Nanobody design against a C-type lysozyme inhibitor domain-containing protein

The target is a C-type lysozyme inhibitor domain-containing protein from Symbiopectobacterium.

Target sequence, possibly one domain of the protein: MNYRAVIPLALLLLLTAGCSAPQGMNCQGEVKTLPGHPIGMTSAIIIDNTVAFSVLMPKQRIESGLLHSVDSSRYVPWAVTKEGYLAQRLSGNRFCIINPEKNEYTIYQCQ

Starting nanobody, numbered sequentially along the chain: QVQLVESGGGSVQAGGSLRLSCAASGNTSSINAMGWFRQAPGKEREGVAALGTRSGTTYYADSVKGRFTVSLDNAKNTVYLQMNSLKPEDTALYYCAAFVFPGGVVILDPELYNYWGQGTQVTVSA

Predicted starting complex, target first:
Amino acid sequence: MNYRAVIPLALLLLLTAGCSAPQGMNCQGEVKTLPGHPIGMTSAIIIDNTVAFSVLMPKQRIESGLLHSVDSSRYVPWAVTKEGYLAQRLSGNRFCIINPEKNEYTIYQCQ
Amino acid sequence: QVQLVESGGGSVQAGGSLRLSCAASGNTSSINAMGWFRQAPGKEREGVAALGTRSGTTYYADSVKGRFTVSLDNAKNTVYLQMNSLKPEDTALYYCAAFVFPGGVVILDPELYNYWGQGTQVTVSA
Repeated sequence: MNYRAVIPLALLLLLTAGCSAPQGMNCQGEVKTLPGHPIGMTSAIIIDNTVAFSVLMPKQRIESGLLHSVDSSRYVPWAVTKEGYLAQRLSGNRFCIINPEKNEYTIYQCQ
Repeated sequence: QVQLVESGGGSVQAGGSLRLSCAASGNTSSINAMGWFRQAPGKEREGVAALGTRSGTTYYADSVKGRFTVSLDNAKNTVYLQMNSLKPEDTALYYCAAFVFPGGVVILDPELYNYWGQGTQVTVSA
């Protein structure tokens, strides 16, 4: 063990107090077919902690799970959700959910 | 890095045919889909055809279905667009693009493509 210093209690409390949930963003999404035909618009709140994100809607919550980002300079971070959706983190304010069963995808733009 | 080089553009009369080629080089093992996109003057870039490099799944824009065929030569890392029964409305700058996304899904949306060629001009005269 290279650490022999005892972390003071005040420092431990500061470390635990620093663990806060990311804030939700208000987002608008355009729903399209996989070939790119617009279907409609939707809205969601997205909670993003960079390694995963959640899409919150009135009747549904989609969890990305841990995003795969081995080479983020070449790939957008991505995951397959438990529903079988493909989730992509395009940027800190742009997210994509692909539903292959319906042949639809949504790109969310967040504020 | 992935580089994409298009070739095969040119001028042709309506009803004619052209074959576009797009050679991919560099770190090509990461490419899940390749697509053809086009932009006519004064219009937004639109999807033409896309192909999954592992699945073989293809998508076509409605305006080109039955006339255009996308195909892949894995040995040459080259994707082709065979364009038959060309119309003046097909006149545009045609781009090859690569979708470097390990999920294996094929989508005909230019926003989701990571790498782009420089484009090749196709002109169809009446």

All structures here are computer models, and every effect on binding is predicted from them rather than measured.

What does the nanobody change Asn27Glu do, with the starting design as the reference? Predicted binding is essentially unchanged. Neither side chain at this CDR1 position makes a lasting contact with the target, which probably explains why the added negative charge matters so little. The change is not kept.

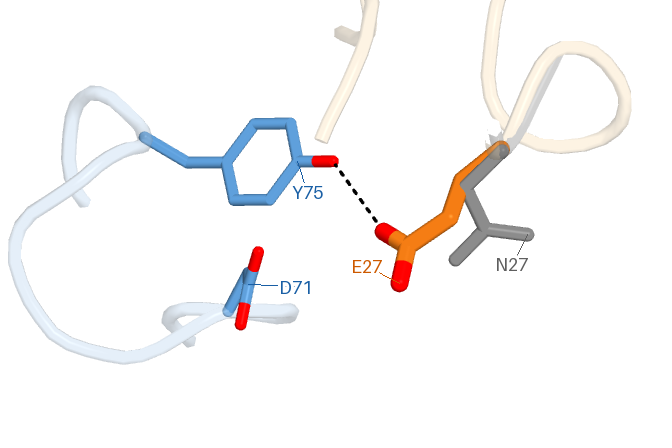
Asn27Glu, with the old binder laid onto the new pose, shows the old side chain in gray, the new one in orange and target Asp71 and Tyr75 in blue. Dashes in these pictures mark polar contacts in a single prediction; the text follows the consensus of the predictions, so the two can differ.

How does Asp109Trp in CDR3 fare? It ranks worse and is dropped. The aspartate forms a salt bridge with target Lys32, and it both hydrogen-bonds to and rests against target Tyr105. Tryptophan cannot be placed reliably, but a bulky, uncharged ring is plausibly a poor substitute beside those polar partners.

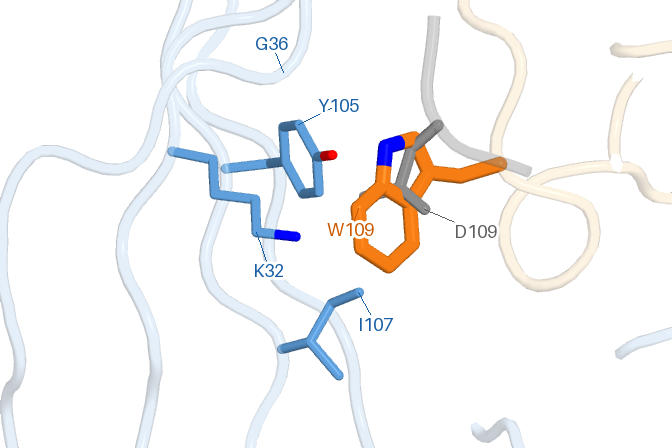
Asp109Trp is shown with target Lys32, Tyr105 and Ile107.

What follows from Ser30Asn/Tyr59Ser? The pair is predicted to be tolerated, and the reference stays. Position 30 in CDR1 has no stable contact before or after. In CDR2, serine gives up the tyrosine's contacts with target Leu34 and Pro35, while binder Val105 loses target Leu86. These nonpolar contacts appear dispensable here.

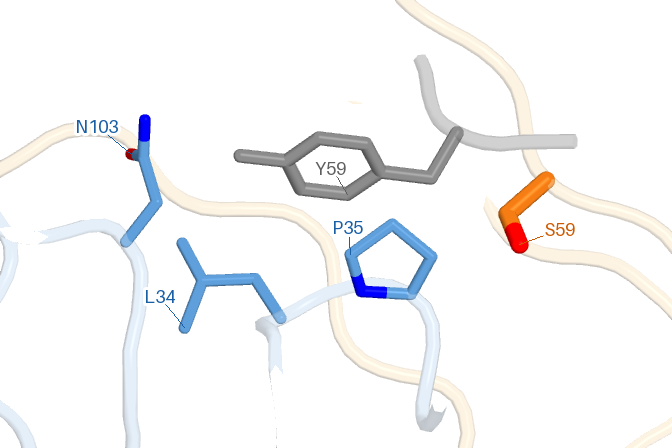
Tyr59Ser is shown with target Leu34, Pro35 and Asn103.

How does Leu108Glu/Asp109Phe in CDR3 compare? Predicted binding is reduced, so neither change is kept. In the reference, Leu108 lies against target Pro35 and shares a backbone hydrogen bond with target Leu34, while Asp109 engages target Lys32 and Tyr105. Both replacements have uncertain placements. Putting charge at a nonpolar contact or removing it from a polar one could each be responsible.

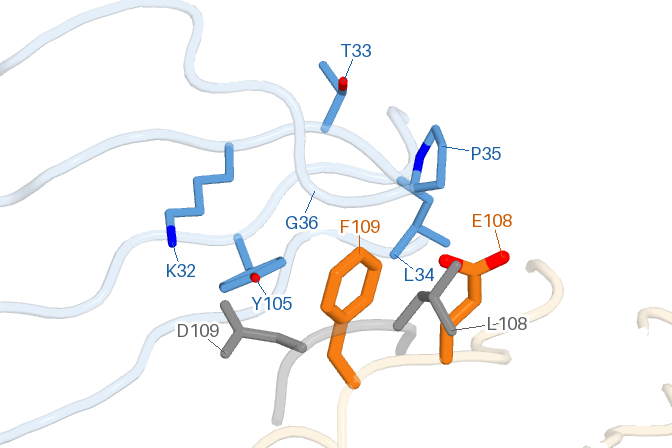
Leu108Glu/Asp109Phe appears with target Lys32, Leu34, Pro35 and Tyr105.

What is the effect of Pro102Phe/Ile107Trp, also in CDR3? This pair is predicted to be damaging and is discarded. Binder Pro102 sits against target Trp78, and binder Ile107 nestles among target Leu34, Ile98 and Tyr105. The larger rings may not fit, although neither is modelled with confidence and their effects cannot be separated.

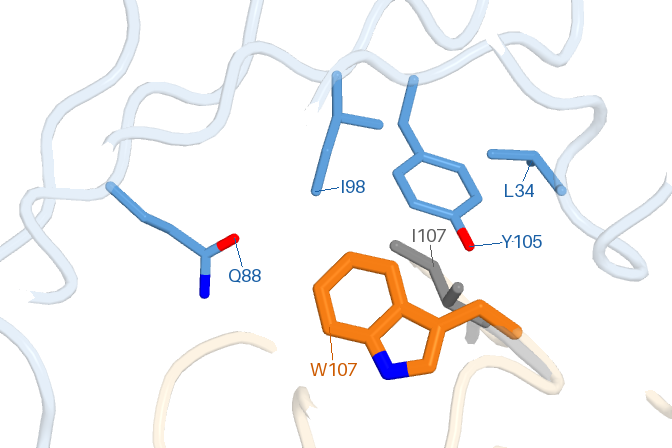
Ile107Trp, laid onto the earlier design's pose, appears with target Leu34, Ile98 and Tyr105.

Where does Asp109Ser/Tyr115Trp rank? It ranks worse, leaving the reference in place. Serine lacks the charge that pairs Asp109 with target Lys32. Further along CDR3, Tyr115 only grazes target Ser73 and Arg74. Loss of the acid is a reasonable suspect, but neither new residue has a dependable placement and the tryptophan may contribute.

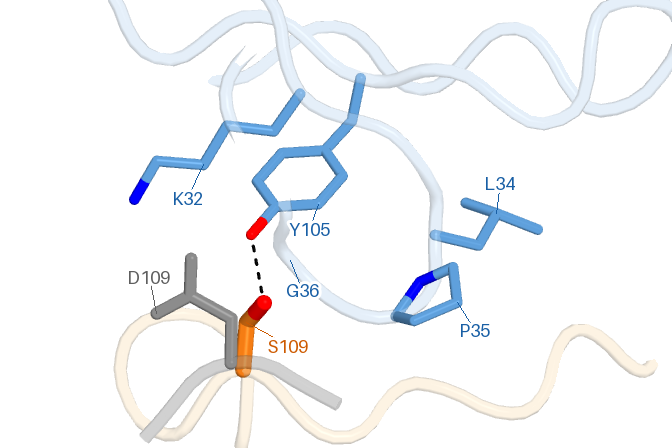
Asp109Ser is drawn with target Lys32, Leu34, Pro35 and Tyr105.

What happens with Gly56Leu/Gly104Asp? Predicted binding stays about the same, and the reference is retained. These glycines, in CDR2 and CDR3 respectively, have no consistent target partner, so there may be little to lose. Where the new side chains sit is uncertain.

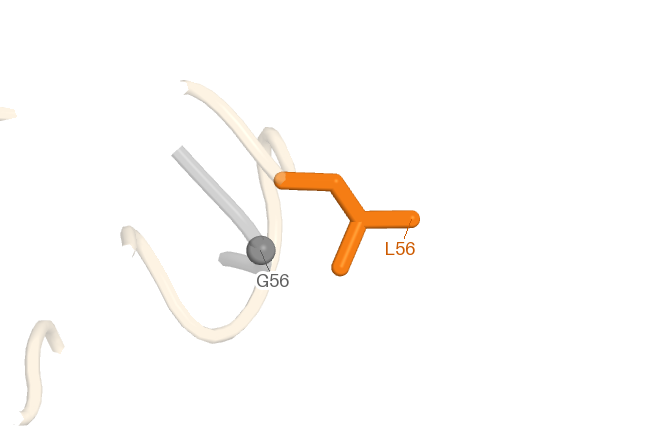
Gly56Leu is shown with no target residue close enough to be drawn.

What comes of Asp109Glu/Asn114Asp in CDR3? Predicted binding is greatly improved, and this design becomes the reference. Glu109 keeps the hydrogen bond and packing with target Tyr105 and also reaches target Ile107, although the salt bridge to target Lys32 disappears. Asp114 lies against target Tyr75, where asparagine merely brushed target Arg74.

Elsewhere, binder Val105 trades target Leu86 for Ile98 and Pro100, and binder Glu111 gains contact with target Leu90. The extra methylene at 109 may let an acid remain hydrogen-bonded while covering more nonpolar surface, but this round cannot divide the credit between the changes.

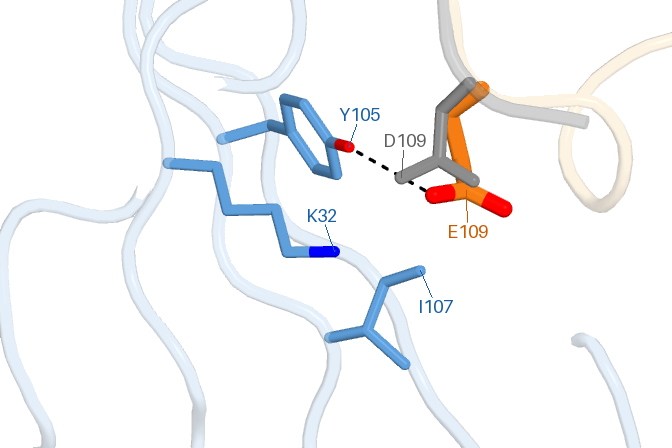
Asp109Glu is shown with target Lys32, Tyr105 and Ile107.

How does Phe99Lys/Leu108Pro in CDR3 compare with this reference? It ranks worse and is set aside. Lysine loses the phenylalanine's contact with target Leu86 and finds no regular partner. Proline touches target Pro35 and Gly36, but the backbone hydrogen bond to target Leu34 is gone, consistent with proline having no amide hydrogen.

Binder Tyr59 also loses target Leu34, and binder Val105 loses target Ile98 and Pro100. A new salt bridge from binder Glu109 to target Lys32 evidently does not compensate. Either change could be behind the decline.

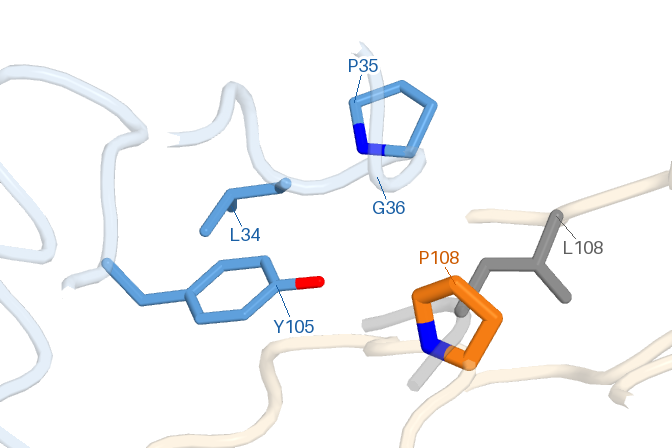
Leu108Pro appears with target Leu34, Pro35 and Gly36.

What about Phe99Arg alone? It is predicted to be advantageous and joins the reference. Arginine exchanges nonpolar contact with target Leu86 for a hydrogen bond to target Gln88, while binder Val105 parts from target Ile98 and Pro100. The guanidinium group's reach and hydrogen bonding may matter more than charge, since lysine made no such bond in the previous round.

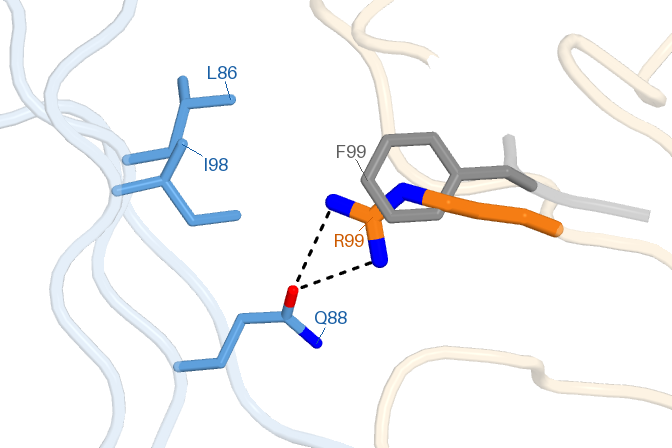
Phe99Arg is drawn with target Leu86, Gln88 and Ile98.

What does Val105Leu/Leu112Tyr in CDR3 do? Predicted binding is sharply reduced, and the pair is rejected. In the reference, Val105 touches target Leu34, and Leu112 rests against target Leu90 and Cys96. Both replacements are larger, so crowding is possible, but neither can be positioned reliably and this round alone cannot assign blame.

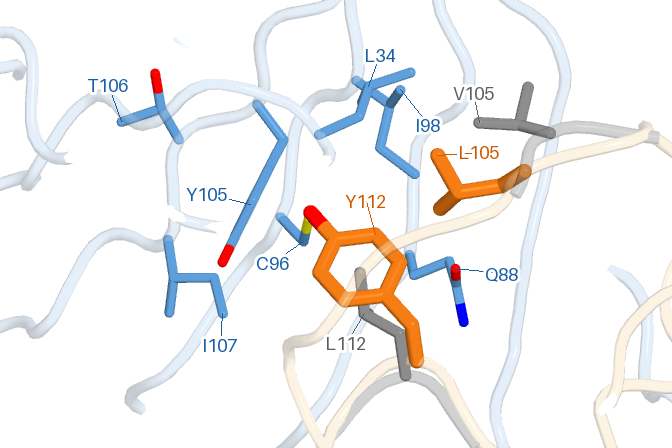
Val105Leu/Leu112Tyr, laid onto the earlier design's pose, appears with target Leu34, Cys96, Ile98 and Tyr105.

How does Tyr113Pro in CDR3 turn out? It ranks far worse and is not kept. The tyrosine has no persistent target contact, whereas proline gains a backbone hydrogen bond to target Arg74, and binder Tyr115 meets target Asp71. The contacts therefore do not explain the result. Proline may distort the loop, or the tyrosine may support it from within the nanobody.

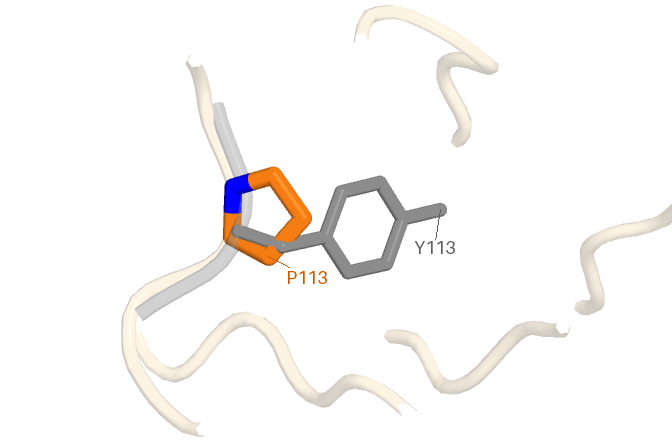
Tyr113Pro is shown with no target residue near enough to be drawn.

What is the outcome of Tyr59Ile in CDR2? It is predicted to be tolerated, with no change of reference. Isoleucine only skims target Leu34 and Pro35, against which the tyrosine ring lies. As in the earlier round with serine here, weakening this contact seems to cost little.

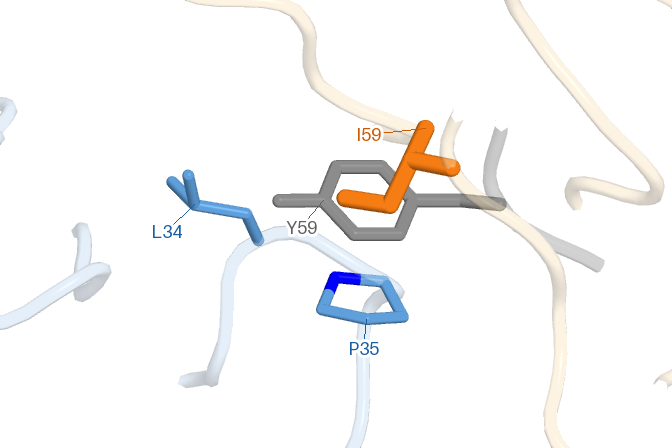
Tyr59Ile appears with target Leu34 and Pro35.

How does Leu112Tyr behave by itself? It is predicted to be severely damaging and is dropped. Leucine fits against target Leu90 and Cys96, while the tyrosine's placement is unresolved. This change is thus enough to cause a large predicted loss without Val105Leu, suggesting that the site suits an aliphatic side chain better than a long ring with a polar tip.

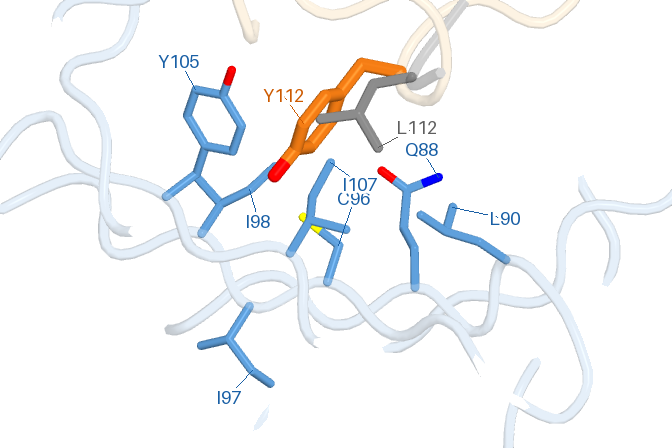
Leu112Tyr, laid onto the earlier design's pose, appears with target Leu90, Cys96, Ile98 and Tyr105.

Where does Val105Trp land? It ranks worse, so valine stays. The tryptophan contacts target Pro100 in place of the valine's partner, target Leu34. A compact side chain may be better able to tuck in beside that leucine, and the new contact apparently does not make up the difference.

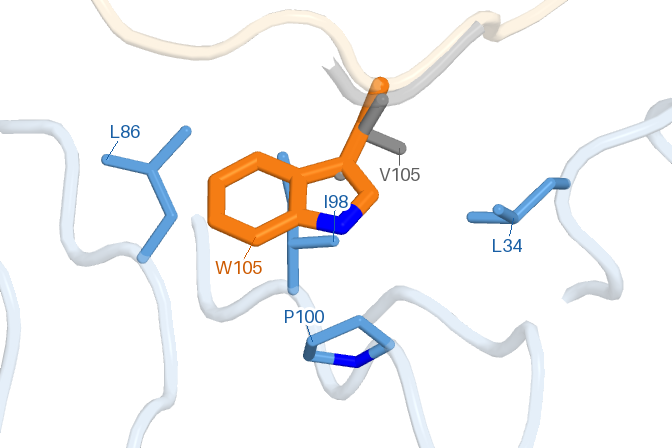
Val105Trp is shown with target Leu34, Leu86, Ile98 and Pro100.

What results from Arg99Met? Predicted binding is reduced, and arginine is retained. Methionine is also long and flexible, but it loses the hydrogen bond to target Gln88 and settles on no other partner. This supports the inference that arginine's polar end is what counts.

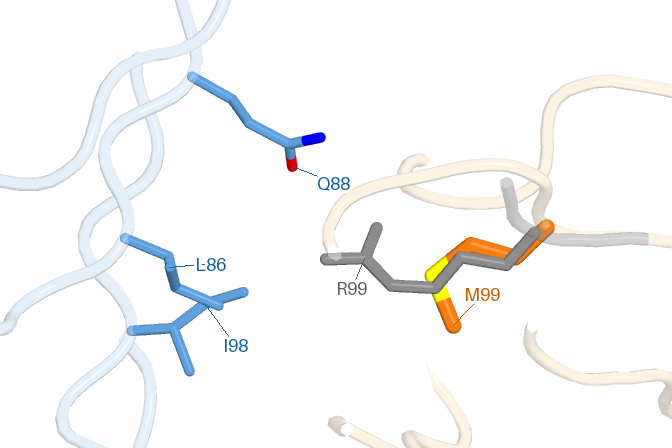
Arg99Met is drawn with target Leu86, Gln88 and Ile98.

How does Phe101Pro/Ile107Thr in CDR3 fare? It ranks better and becomes the reference. Proline preserves the phenylalanine's contact with target Trp78. Threonine gives up the isoleucine's contacts with target Ile98 and Tyr105, but stays against target Leu34 and adds a hydrogen bond to its backbone.

Binder Val105 now reaches target Ile98, and binder Leu112 reaches target Tyr105, so both retain nonpolar partners. The new hydrogen bond, a loop stiffened by proline, or both could account for the gain.

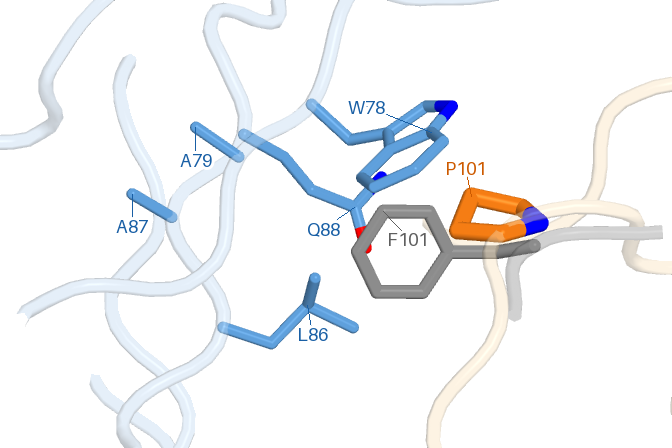
Phe101Pro appears with target Trp78, Leu86 and Gln88.

What happens with Arg99Ser/Glu109Asp? Predicted binding is greatly reduced, and the reference stands. Arg99 hydrogen-bonds to target Gln88, while Glu109 bonds to target Tyr105 and touches target Ile107. The shorter replacements may lack the reach to maintain this arrangement, although their placements are doubtful and their separate effects unknown.

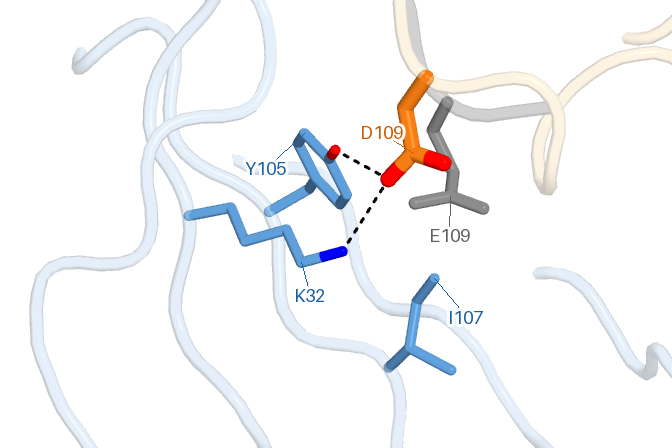
Glu109Asp is shown with target Lys32, Tyr105 and Ile107.

What does Glu109Met do? It ranks far worse and is discarded. Methionine still lies against target Tyr105 and Ile107, but makes no hydrogen bond to the tyrosine. Nearby contacts also lapse: binder Thr107 loses its packing with target Leu34, binder Glu111 with target Ile107, and binder Leu112 with target Tyr105. Length alone seems insufficient, and the carboxylate may help seat this whole stretch of CDR3.

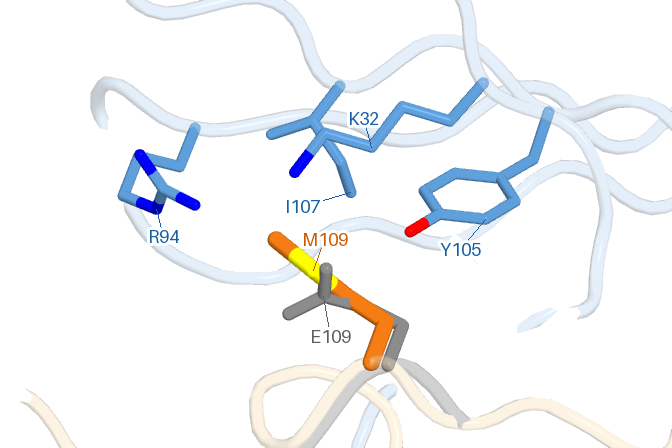
Glu109Met is drawn with target Lys32, Arg94, Tyr105 and Ile107.

The best design overall carries Phe99Arg/Phe101Pro/Ile107Thr/Asp109Glu/Asn114Asp. It ranks far better than the starting nanobody, and its interface is predicted with confidence.

Final sequence: QVQLVESGGGSVQAGGSLRLSCAASGNTSSINAMGWFRQAPGKEREGVAALGTRSGTTYYADSVKGRFTVSLDNAKNTVYLQMNSLKPEDTALYYCAARVPPGGVVTLEPELYDYWGQGTQVTVSA

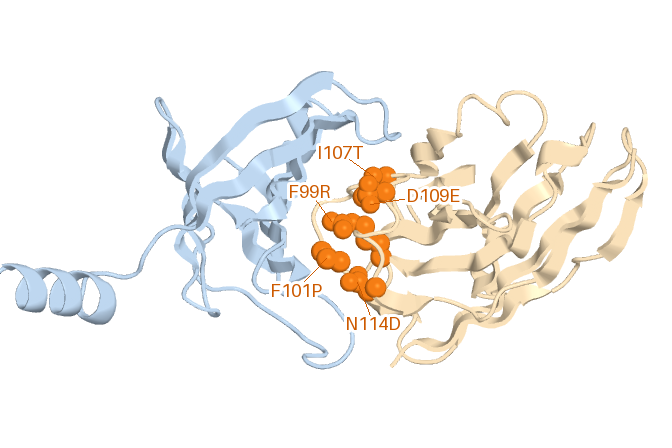
The final complex shows the target in pale blue and the binder in pale orange, with side chains that differ from the start as orange spheres.

The predictions favor an interface carried mainly by CDR3, with hydrogen bonds set among compact nonpolar contacts. They favor arginine at binder position 99 to reach target Gln88, glutamate at 109 to engage target Tyr105, leucine at 112 against target Cys96 and Tyr105, and valine at 105 beside target Leu34 and Ile98. Proline at 101, joining binder Pro102 on target Trp78, is favored together with threonine at 107, which bonds to the backbone of target Leu34. Aspartate at 114 is supported only in combination with glutamate at 109.

The best model also retains the backbone bond between binder Leu108 and target Leu34 and the salt bridge between binder Glu111 and target Arg94. Binder Tyr115 hydrogen-bonds to target Asp71, and framework Asp62 to target His37, though the value of these contacts is not tested separately. Binder positions 27, 30 and 59 appear permissive for the changes tried, as do 56 and 104 with less structural certainty.

The predictions argue against tryptophan at binder position 105, tyrosine at 112, proline at 113, methionine at 99 and loss of the acid at 109. On the weaker evidence of paired changes, they also disfavor large aromatic rings at 102 and 107, and glutamate or proline at 108.